# Substitutions in an antibody Fv against a bacterial KaiB domain-containing protein

Target, a bacterial KaiB domain-containing protein: MTGYAFRLYVAGESERSSAAEANLRALAGALLPGGYELDVVDVMAQPELAEEQRILATPTVVRLVPLPQLRVIGDLSDPPRVANALGLPGELQEARKEKEAGGA

Starting Fv (heavy chain H: and light chain L:, each numbered sequentially): VH: DVQLVESGGGLVQPGGSRKLSCAASGFKLGHHSMHWVRQAPEKGLEWVAYIGSGGDRKYYADTVKGRFTISRDNPKNTLFLQMTSLRSEDTAMYYCARFPFELSGVRSSIIVWGAGTTVTVSS VL: DIQLTQSPASLAVSLGQRVTISCRASESVSKSGNNYLQWYQQKPGQPPKLLIYAASNLESGVPARFSGSGSGTDFSLNIHPVEEDDIAMYFCQQSFSNLYTFGGGTKLEIK

The predicted pose of the binder on its target:
């Protein structure tokens, strides 16, 4: 089951939009070596898609698959926080948790 | 204002090669999964190839595997289909298309078809 | 590959009648309550036009006389009442896998 699919909503071609896309691709590429699906939607070009998902801020990433849908707002610059919020599997999350626990 | 325009079709001899182009406007090509679909004269639609936007995955129909290569140049916002070892059975109208990987719960204004370009393989 | 079998291959009906076109998949194209099945209309010399997505959702701008239903392996497109503008080919398409396939098509004529 190669069932991770994301949609990243951005507003125009900005450094913030580019950073969010790059951050998401880096994170998903690292944690999902089996692959994933990704669409990037520019709400300036297709505002109706943002309205259908009730996107109130950009950037916002939505995990469409697997269900339930999850979402994160922002430029996605904190990989552990984003991975956790999107329910991604990850040695990064476990390695960080183990390091923090072991640092006592 | 979202549009796909194919080019590069024409007459080609069996065994020959042809590279089709698909120019995208109104959206960034690299943001979406993209497809080629063909339709032989007076026949149905046949999916040909796929290229994903995540992880750069590519898939081909068995009828073209090993002979056709899908690719894209994101800076130029252009999708390609390189065709080699062409056969008479490859004669068709070729469409590029943007299909979302997931349609559930989402209106499908994301789906876009190009106008098509004709490839005729004839001696 | 998931094969889609459409029936009938062609039909001719009077204006105002109901048309039902069937699409049967060789394996389920549904998962977790989602149906990965589209219907397209294609007029001569034109690319396909989306009518129905996810089995039953009407695309924006498509008249309400079109409707879709079904799940799993069995799906239907319904047109009622049939109008002259509906003369076209109709195709189903599955999007369950990245190896998309289309039905063989159904030609609708007005007699």

All structures and effects on binding come from computational prediction, not measurement.

## H:p.Phe101Lys

Following H:p.Phe101Lys, the complex shows severely impaired predicted binding relative to the starting Fv. H:Phe101, in CDR-H3, packs against the target's strand residues Ala5, Glu37, Leu38, Asp39 and Leu64 (target residues carry no prefix). The lysine mutant cannot be placed reliably on the target. Despite the nearby acids, a flexible, charged chain is probably a poor substitute for a broad nonpolar ring. The starting Fv remains the current lead.

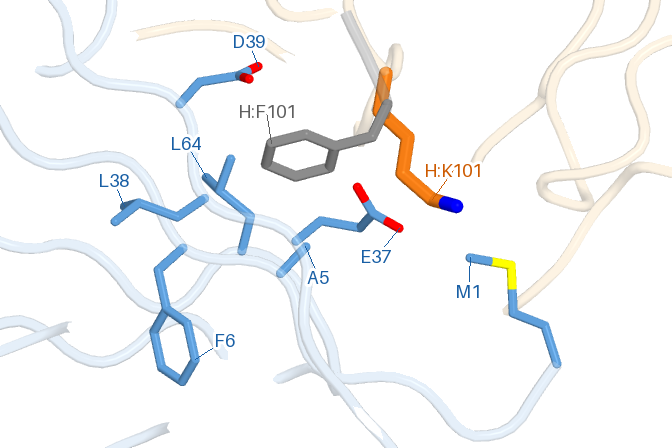
H:p.Phe101Lys near Ala5, Glu37, Leu38, Asp39 and Leu64, with the old side chain gray, the new one orange and target residues blue. Here and below, any dashes link polar atoms that lie close in one sampled model; the text follows the consensus of the predictions, so the two can differ.

## H:p.Arg107Gly + H:p.Ser109Asp + L:p.Ser32Trp

H:p.Arg107Gly + H:p.Ser109Asp + L:p.Ser32Trp leaves the predicted hold on the target much looser than that of the current lead. In CDR-H3, H:Arg107 forms a salt bridge with Glu52 and H:Ser109 hydrogen-bonds to Glu48, while L:Ser32 in CDR-L1 only grazes Leu67. No dependable binding mode emerges for the mutant. Removing a positive charge and adding a negative one beside an acidic helix is plausibly unfavorable, although the tryptophan may also contribute. The lead is unchanged.

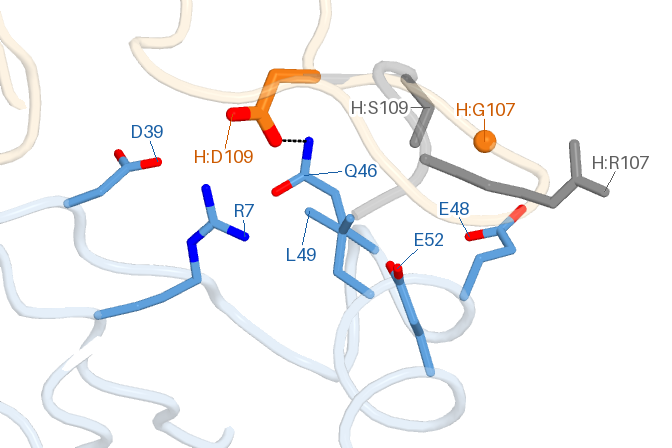
H:p.Ser109Asp and H:p.Arg107Gly near Glu48, Leu49 and Glu52.

## H:p.Arg107Lys + H:p.Ser109Pro

If the binder undergoes H:p.Arg107Lys + H:p.Ser109Pro, its complex is predicted to form more readily. H:Lys107 gives up the salt bridge to Glu52 but keeps the backbone hydrogen bond, and packs along Glu48, Leu49 and Glu52. H:Pro109 trades serine's bond to Glu48 for packing on Arg7 and Leu49. Elsewhere, H:His32 gains a hydrogen bond to Asp39, H:Arg57 meets Gly35, and H:Ile110 releases Leu49.

Closer packing and a stiffer loop may outweigh the lost polar contacts, though neither substitution can be credited alone. This mutant becomes the current lead.

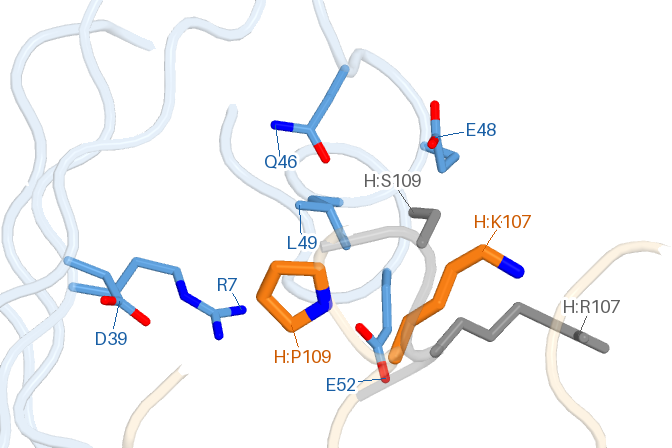
H:p.Arg107Lys and H:p.Ser109Pro near Arg7, Glu48, Leu49 and Glu52.

## H:p.Lys28Phe + H:p.Ser108Tyr + L:p.Ser32Trp

The mutant H:p.Lys28Phe + H:p.Ser108Tyr + L:p.Ser32Trp is classified by prediction as strongly affinity-reducing. In the lead, H:Lys28 of CDR-H1 forms a salt bridge with Glu13, while H:Ser108 and L:Ser32 merely brush Leu49 and Leu67, respectively. The mutant's position on the target is uncertain. Phenylalanine cannot preserve the charge pair, and the rings replacing the serines may crowd the interface. None is carried forward.

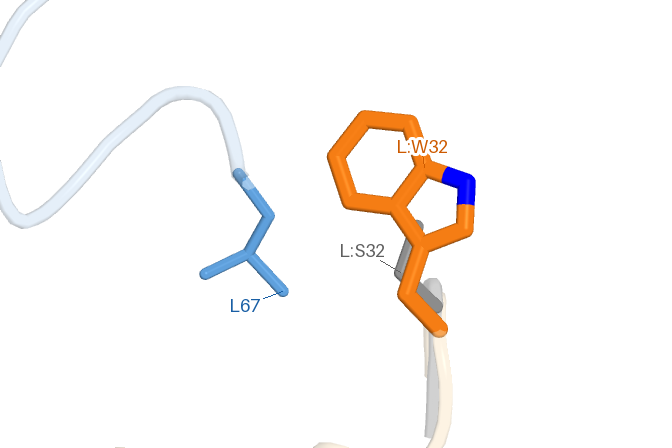
L:p.Ser32Trp beside Leu67, with the mutant overlaid on the earlier design's pose.

## H:p.Tyr50Phe

Following H:p.Tyr50Phe, the complex shows essentially unchanged predicted binding. This CDR-H2 ring still packs on Glu37, but without a hydroxyl it no longer hydrogen-bonds there. H:Phe101 and L:Phe96 gain contacts with Met1, while the H:His32 bond to Asp39 and some CDR-H3 packing disappear. The hydroxyl seems dispensable, or its loss is offset by these shifts. The lead keeps tyrosine.

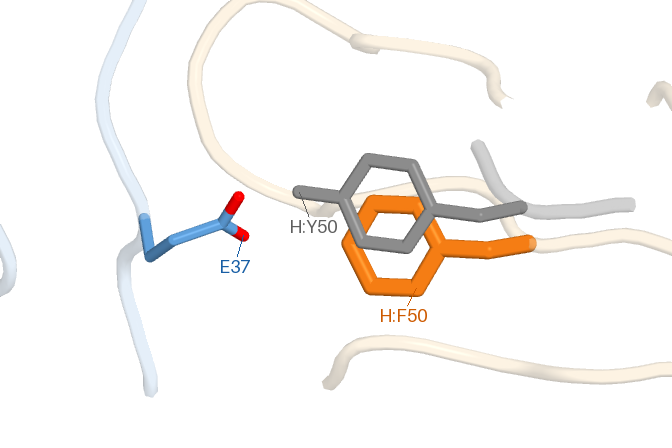
H:p.Tyr50Phe beside Glu37.

## H:p.Gly30Arg + H:p.Ser53Asp + H:p.Gly54Tyr

H:p.Gly30Arg + H:p.Ser53Asp + H:p.Gly54Tyr leaves the modelled grip on the target far looser. The original residues lie close against it: the backbones of H:Gly30 and H:Ser53 hydrogen-bond to Arg25, the serine also bonds to the Leu38 backbone, and H:Gly54 pairs backbone to backbone with Tyr36. The mutant yields no trustworthy arrangement. Larger side chains may prevent this close approach, and the new arginine could repel Arg25. The lead stands.

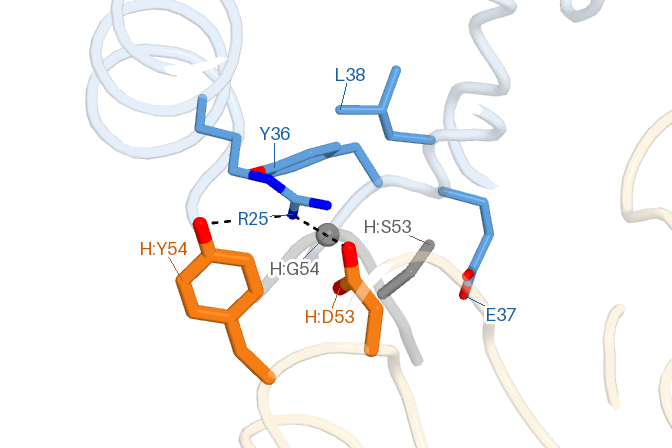
H:p.Ser53Asp and H:p.Gly54Tyr near Arg25, Tyr36, Glu37 and Leu38.

## H:p.Arg57Tyr

If the binder undergoes H:p.Arg57Tyr, its complex is expected to form much less readily. H:Arg57 in CDR-H2 lies along Gly34, Gly35 and Tyr36, hydrogen-bonds to the Gly34 backbone and forms a salt bridge with Glu37. With tyrosine, the docking is unresolved. A ring could supply packing but not the positive charge, which suggests that the pairing with Glu37 matters. Arginine is retained.

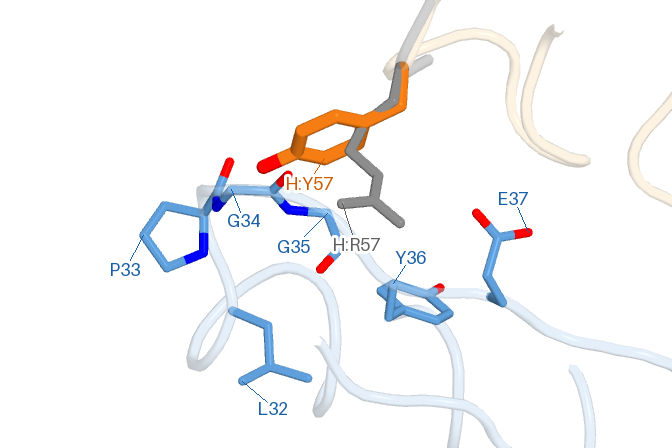
H:p.Arg57Tyr near Gly34, Gly35, Tyr36 and Glu37, overlaid on the earlier design's pose.

## H:p.Gly52Arg + H:p.Gly54Asp

The mutant H:p.Gly52Arg + H:p.Gly54Asp is computed to be strongly affinity-reducing. H:Gly52 makes no lasting target contact, whereas H:Gly54 provides the backbone bond to Tyr36. The mutant has no reliable placement. Glycine permits tight turns and takes little room, so either replacement could distort CDR-H2. Both glycines stay.

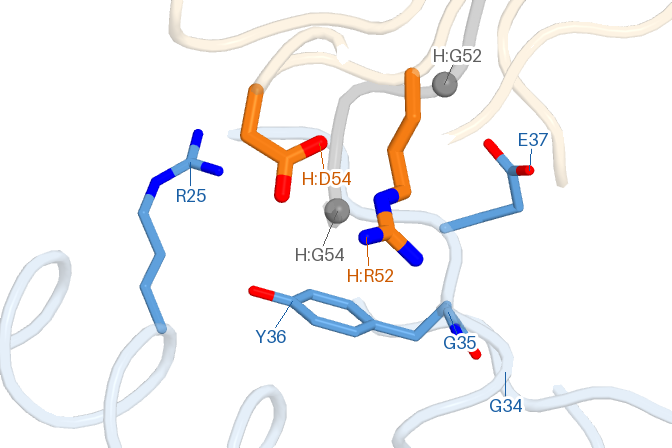
H:p.Gly54Asp and H:p.Gly52Arg near Arg25, Tyr36 and Glu37, overlaid on the earlier design's pose.

## H:p.Lys107Trp

Following H:p.Lys107Trp, the complex shows impaired predicted binding. Lysine packs along Glu48, Leu49 and Glu52, with a backbone bond to Glu52; the tryptophan mutant's contacts cannot be assigned with confidence. This acidic helix appears to suit a slender, positively charged chain better than a bulky neutral ring. The lead keeps lysine.

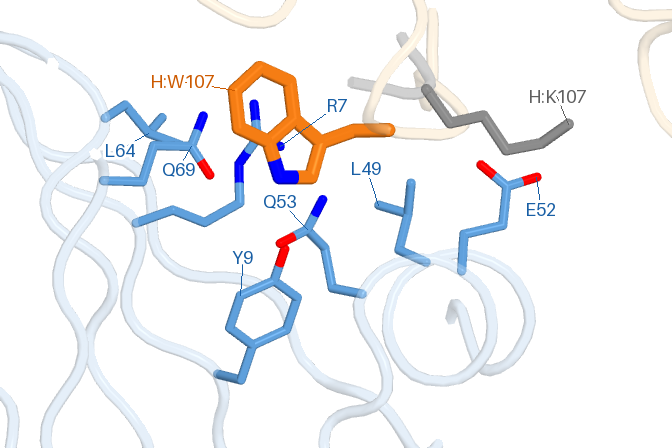
H:p.Lys107Trp near Leu49, Glu52, Gln53 and Leu64.

## H:p.His31Met + H:p.Tyr50Met + L:p.Ser97Trp

H:p.His31Met + H:p.Tyr50Met + L:p.Ser97Trp leaves the predicted hold much looser. H:His31 in CDR-H1 hydrogen-bonds to Glu21 and meets Val40 through both packing and a backbone bond. H:Tyr50 engages Glu37, and L:Ser97 in CDR-L3 skims Met1. No convincing complex is obtained. Since phenylalanine is tolerated at H:50, the missing hydroxyl alone is an unlikely cause; loss of that ring, loss of histidine's polar contact and tryptophan's bulk all remain candidates. The lead is unchanged.

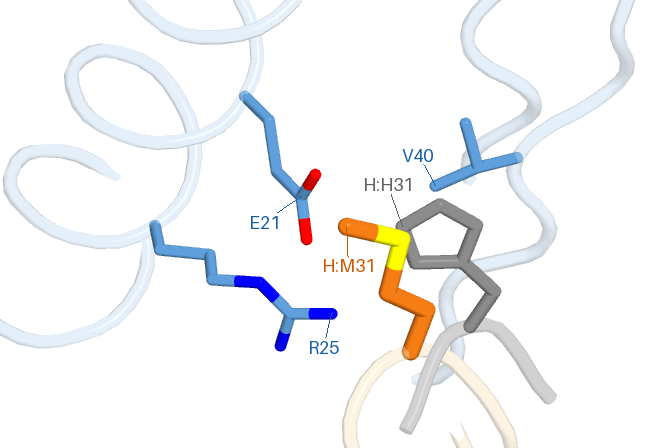
H:p.His31Met near Glu21, Arg25 and Val40, overlaid on the earlier design's pose.

## H:p.Gly54Leu

If the binder undergoes H:p.Gly54Leu, its complex is predicted to form far less readily. Glycine's backbone bonds to that of Tyr36, and the leucine mutant finds no well-defined fit. This substitution isolates a position previously altered only in combination. Aromatic, acidic and aliphatic replacements all accompany large predicted losses, suggesting that the site needs glycine's small size or backbone freedom. Glycine is retained.

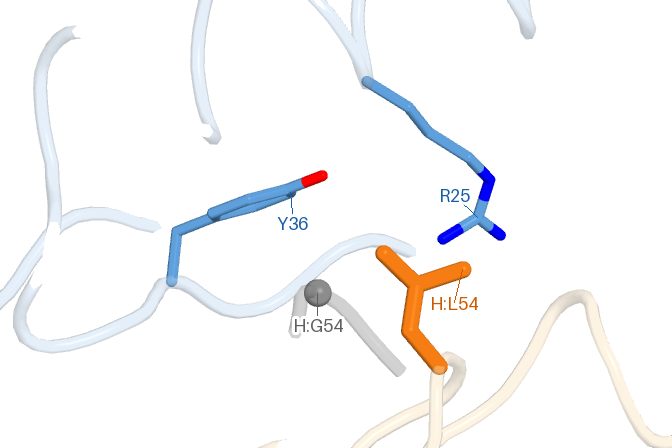
H:p.Gly54Leu near Arg25 and Tyr36, overlaid on the earlier design's pose.

## H:p.Lys58Gln + H:p.Ser104Pro + L:p.Ser32Asp

The mutant H:p.Lys58Gln + H:p.Ser104Pro + L:p.Ser32Asp is classified by prediction as affinity-enhancing. Neither H:58 in CDR-H2 nor H:104 in CDR-H3 holds a persistent target contact before or after. L:Asp32 loses serine's faint contact with Leu67, and H:Pro109 stops packing on Arg7. The contacts do not explain the gain. Proline may help preorganize CDR-H3, but that effect is not isolated. All three substitutions enter the current lead.

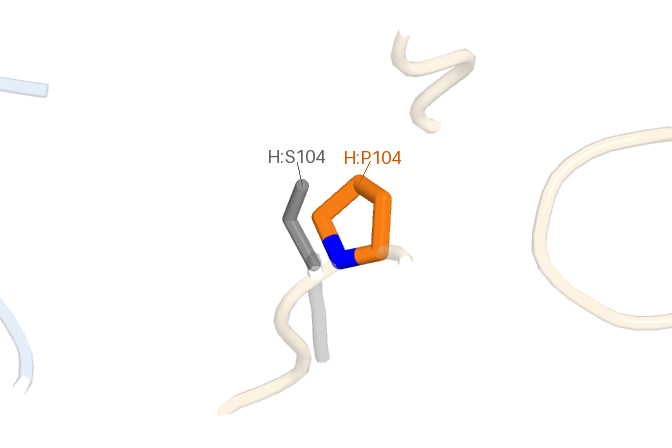
H:p.Ser104Pro, with no target residue close enough to be drawn.

## H:p.Gly30Ser

Following H:p.Gly30Ser, the complex shows about the same predicted binding. The CDR-H1 backbone still hydrogen-bonds to Arg25, although H:Lys28 loses its packing on Glu13. Because the bond uses the main chain, a small side chain can apparently be added without disturbing it. The lead keeps glycine.

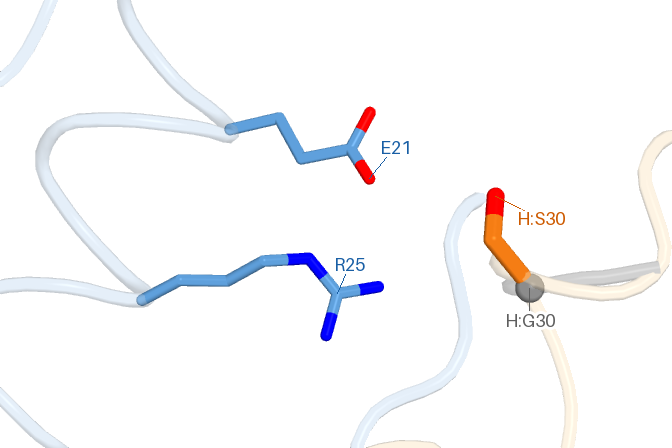
H:p.Gly30Ser near Glu21 and Arg25.

## H:p.Ile110Gly

H:p.Ile110Gly leaves the predicted hold on the target much tighter. In the lead, isoleucine makes only glancing contact with Gln46, and glycine makes no stable contact at all. The gains lie elsewhere in CDR-H3: H:Pro109 now packs on Val41 and forms a backbone hydrogen bond to Gln46, while the H:Phe101 backbone bonds to Asp39. H:Arg57 loses its packing on Gly34.

Removing a branched side chain probably gives the loop room or freedom to settle against the target. This mutant becomes the current lead.

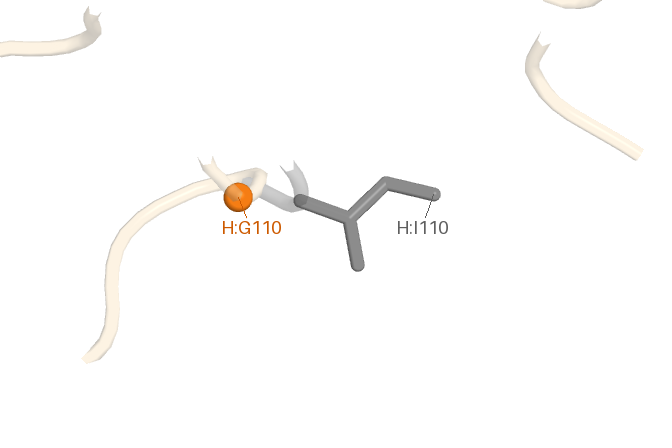
H:p.Ile110Gly, with no target residue near enough to appear.

## H:p.Pro100Asn + H:p.Pro109Thr

If the binder undergoes H:p.Pro100Asn + H:p.Pro109Thr, its complex is expected to form less readily. H:Thr109 preserves the backbone bond to Gln46 but loses proline's packing on Val41 and Leu49. H:100 shifts from brushing Arg7 and Asp39 to brushing Met1. Its neighbor H:Phe101 gains packing on Leu38, Asp39 and Leu64 but loses Ala5 and a backbone bond to Arg7. The prolines may hold CDR-H3 in register, with H:Pro109 also supplying a compact nonpolar surface. Both are retained.

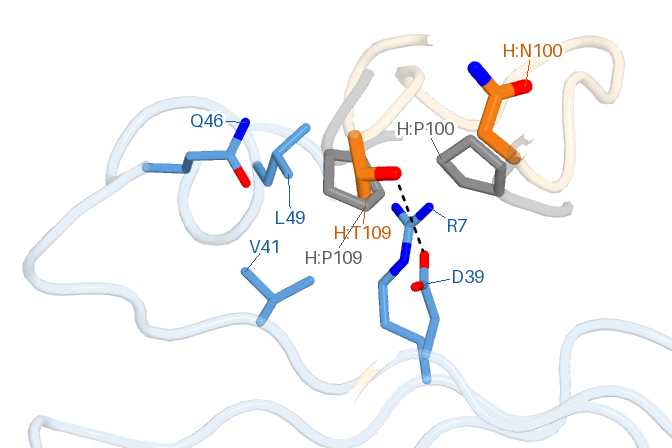
H:p.Pro109Thr and H:p.Pro100Asn near Arg7, Asp39, Val41, Gln46 and Leu49.

## H:p.Ser53Gly + H:p.Arg57Tyr + H:p.Pro100Gly

The mutant H:p.Ser53Gly + H:p.Arg57Tyr + H:p.Pro100Gly is predicted to be strongly affinity-reducing. H:Gly53 loses serine's hydrogen bonds to Arg25 and Leu38. H:Tyr57 packs on Gly35 and Tyr36 but lacks arginine's bond to the Tyr36 backbone and its salt bridge with Glu37. H:Gly100 only grazes Asp39, while H:Phe101 repacks and loses its backbone bond to that residue. The H:His31 bond to Glu21 also disappears. Packing seems unable to replace this polar network, consistent with the result for H:p.Arg57Tyr alone. The lead stands.

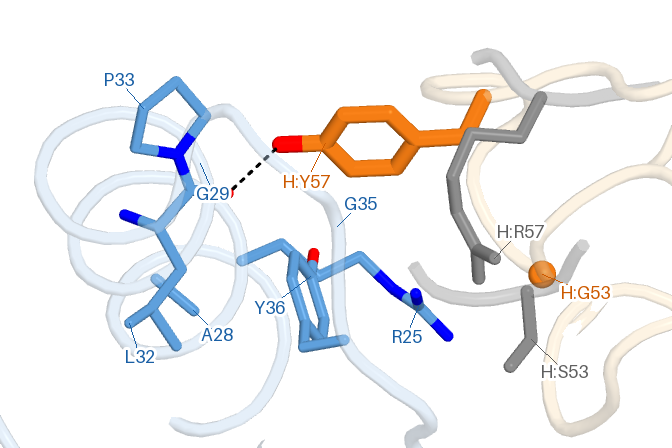
H:p.Arg57Tyr and H:p.Ser53Gly near Arg25, Gly35 and Tyr36.

## H:p.Gly30Ser + H:p.Val106Ile + H:p.Pro109Leu

Following H:p.Gly30Ser + H:p.Val106Ile + H:p.Pro109Leu, the complex shows greatly impaired predicted binding. H:Ser30 keeps the backbone bond to Arg25, and H:Ile106 adds Gln69 to valine's contacts with Gln53 and Leu64. H:Leu109 still packs on Leu49 but exchanges Val41 and the Gln46 bond for packing on Arg7 and Asp39. H:Phe101 loses its backbone bond to Asp39.

Since H:p.Gly30Ser was neutral in an earlier lead, the larger CDR-H3 side chains are the likelier cause, perhaps by displacing the loop. None of these substitutions is kept.

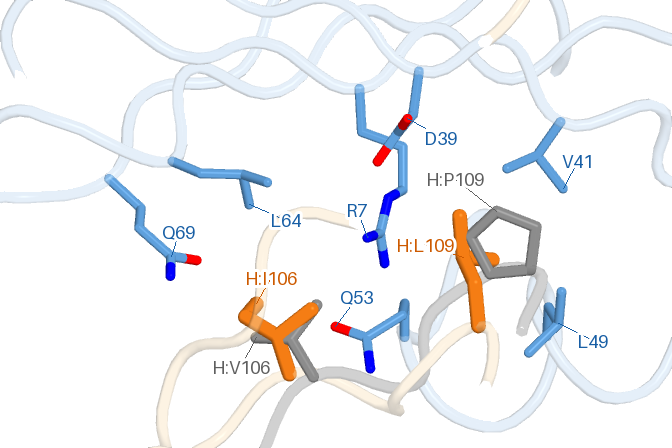
H:p.Pro109Leu and H:p.Val106Ile near Arg7, Asp39, Val41, Leu49, Gln53 and Leu64.

## The final design and what the target favors

The best design overall carries H:p.Lys58Gln + H:p.Ser104Pro + H:p.Arg107Lys + H:p.Ser109Pro + H:p.Ile110Gly + L:p.Ser32Asp. It is predicted to bind far better than the starting Fv, through a confidently modelled interface.

Final Fv: VH: DVQLVESGGGLVQPGGSRKLSCAASGFKLGHHSMHWVRQAPEKGLEWVAYIGSGGDRQYYADTVKGRFTISRDNPKNTLFLQMTSLRSEDTAMYYCARFPFELPGVKSPGIVWGAGTTVTVSS VL: DIQLTQSPASLAVSLGQRVTISCRASESVSKDGNNYLQWYQQKPGQPPKLLIYAASNLESGVPARFSGSGSGTDFSLNIHPVEEDDIAMYFCQQSFSNLYTFGGGTKLEIK

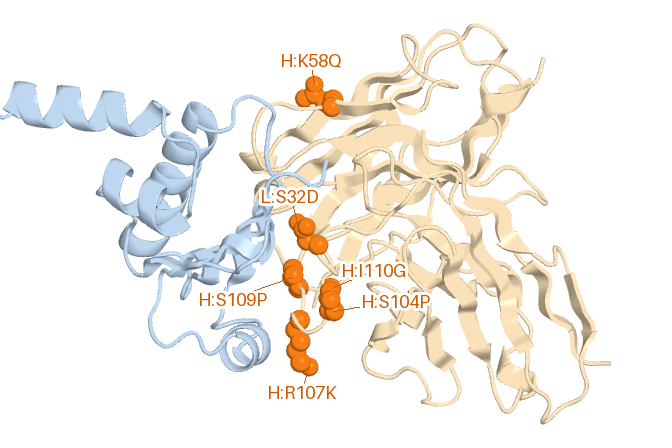
The whole final complex, with the target pale blue, the binder pale orange and the side chains that differ from the start as orange spheres.

The predictions favor an interface carried almost entirely by the heavy chain. In CDR-H1, H:Lys28 pairs with Glu13, and H:His31 and H:His32 hydrogen-bond to Glu21 and Asp39, though none of these is tested alone. CDR-H2 appears to need a compact turn, with serine at H:53 against Arg25 and Leu38, glycine at H:54, and arginine at H:57 to pair with Glu37. H:30 accepts glycine or serine, and H:50 either tyrosine or phenylalanine.

In CDR-H3, the predictions favor an aromatic ring at H:101 against the target's strands, with nonpolar H:Leu103 and H:Val106 on Leu64. They also favor a slender basic chain at H:107 along Glu48 and Glu52, proline at H:109 against Val41 and Leu49, and glycine at H:110.

They disfavor lysine in place of H:Phe101, loss of the H:57 charge, a side chain at H:54 and tryptophan at H:107. Combinations that replace the prolines at H:100 or H:109, or put large rings on lightly contacting serines, also fare poorly. On this target, letting the loops seat closely appears more productive than enlarging their side chains.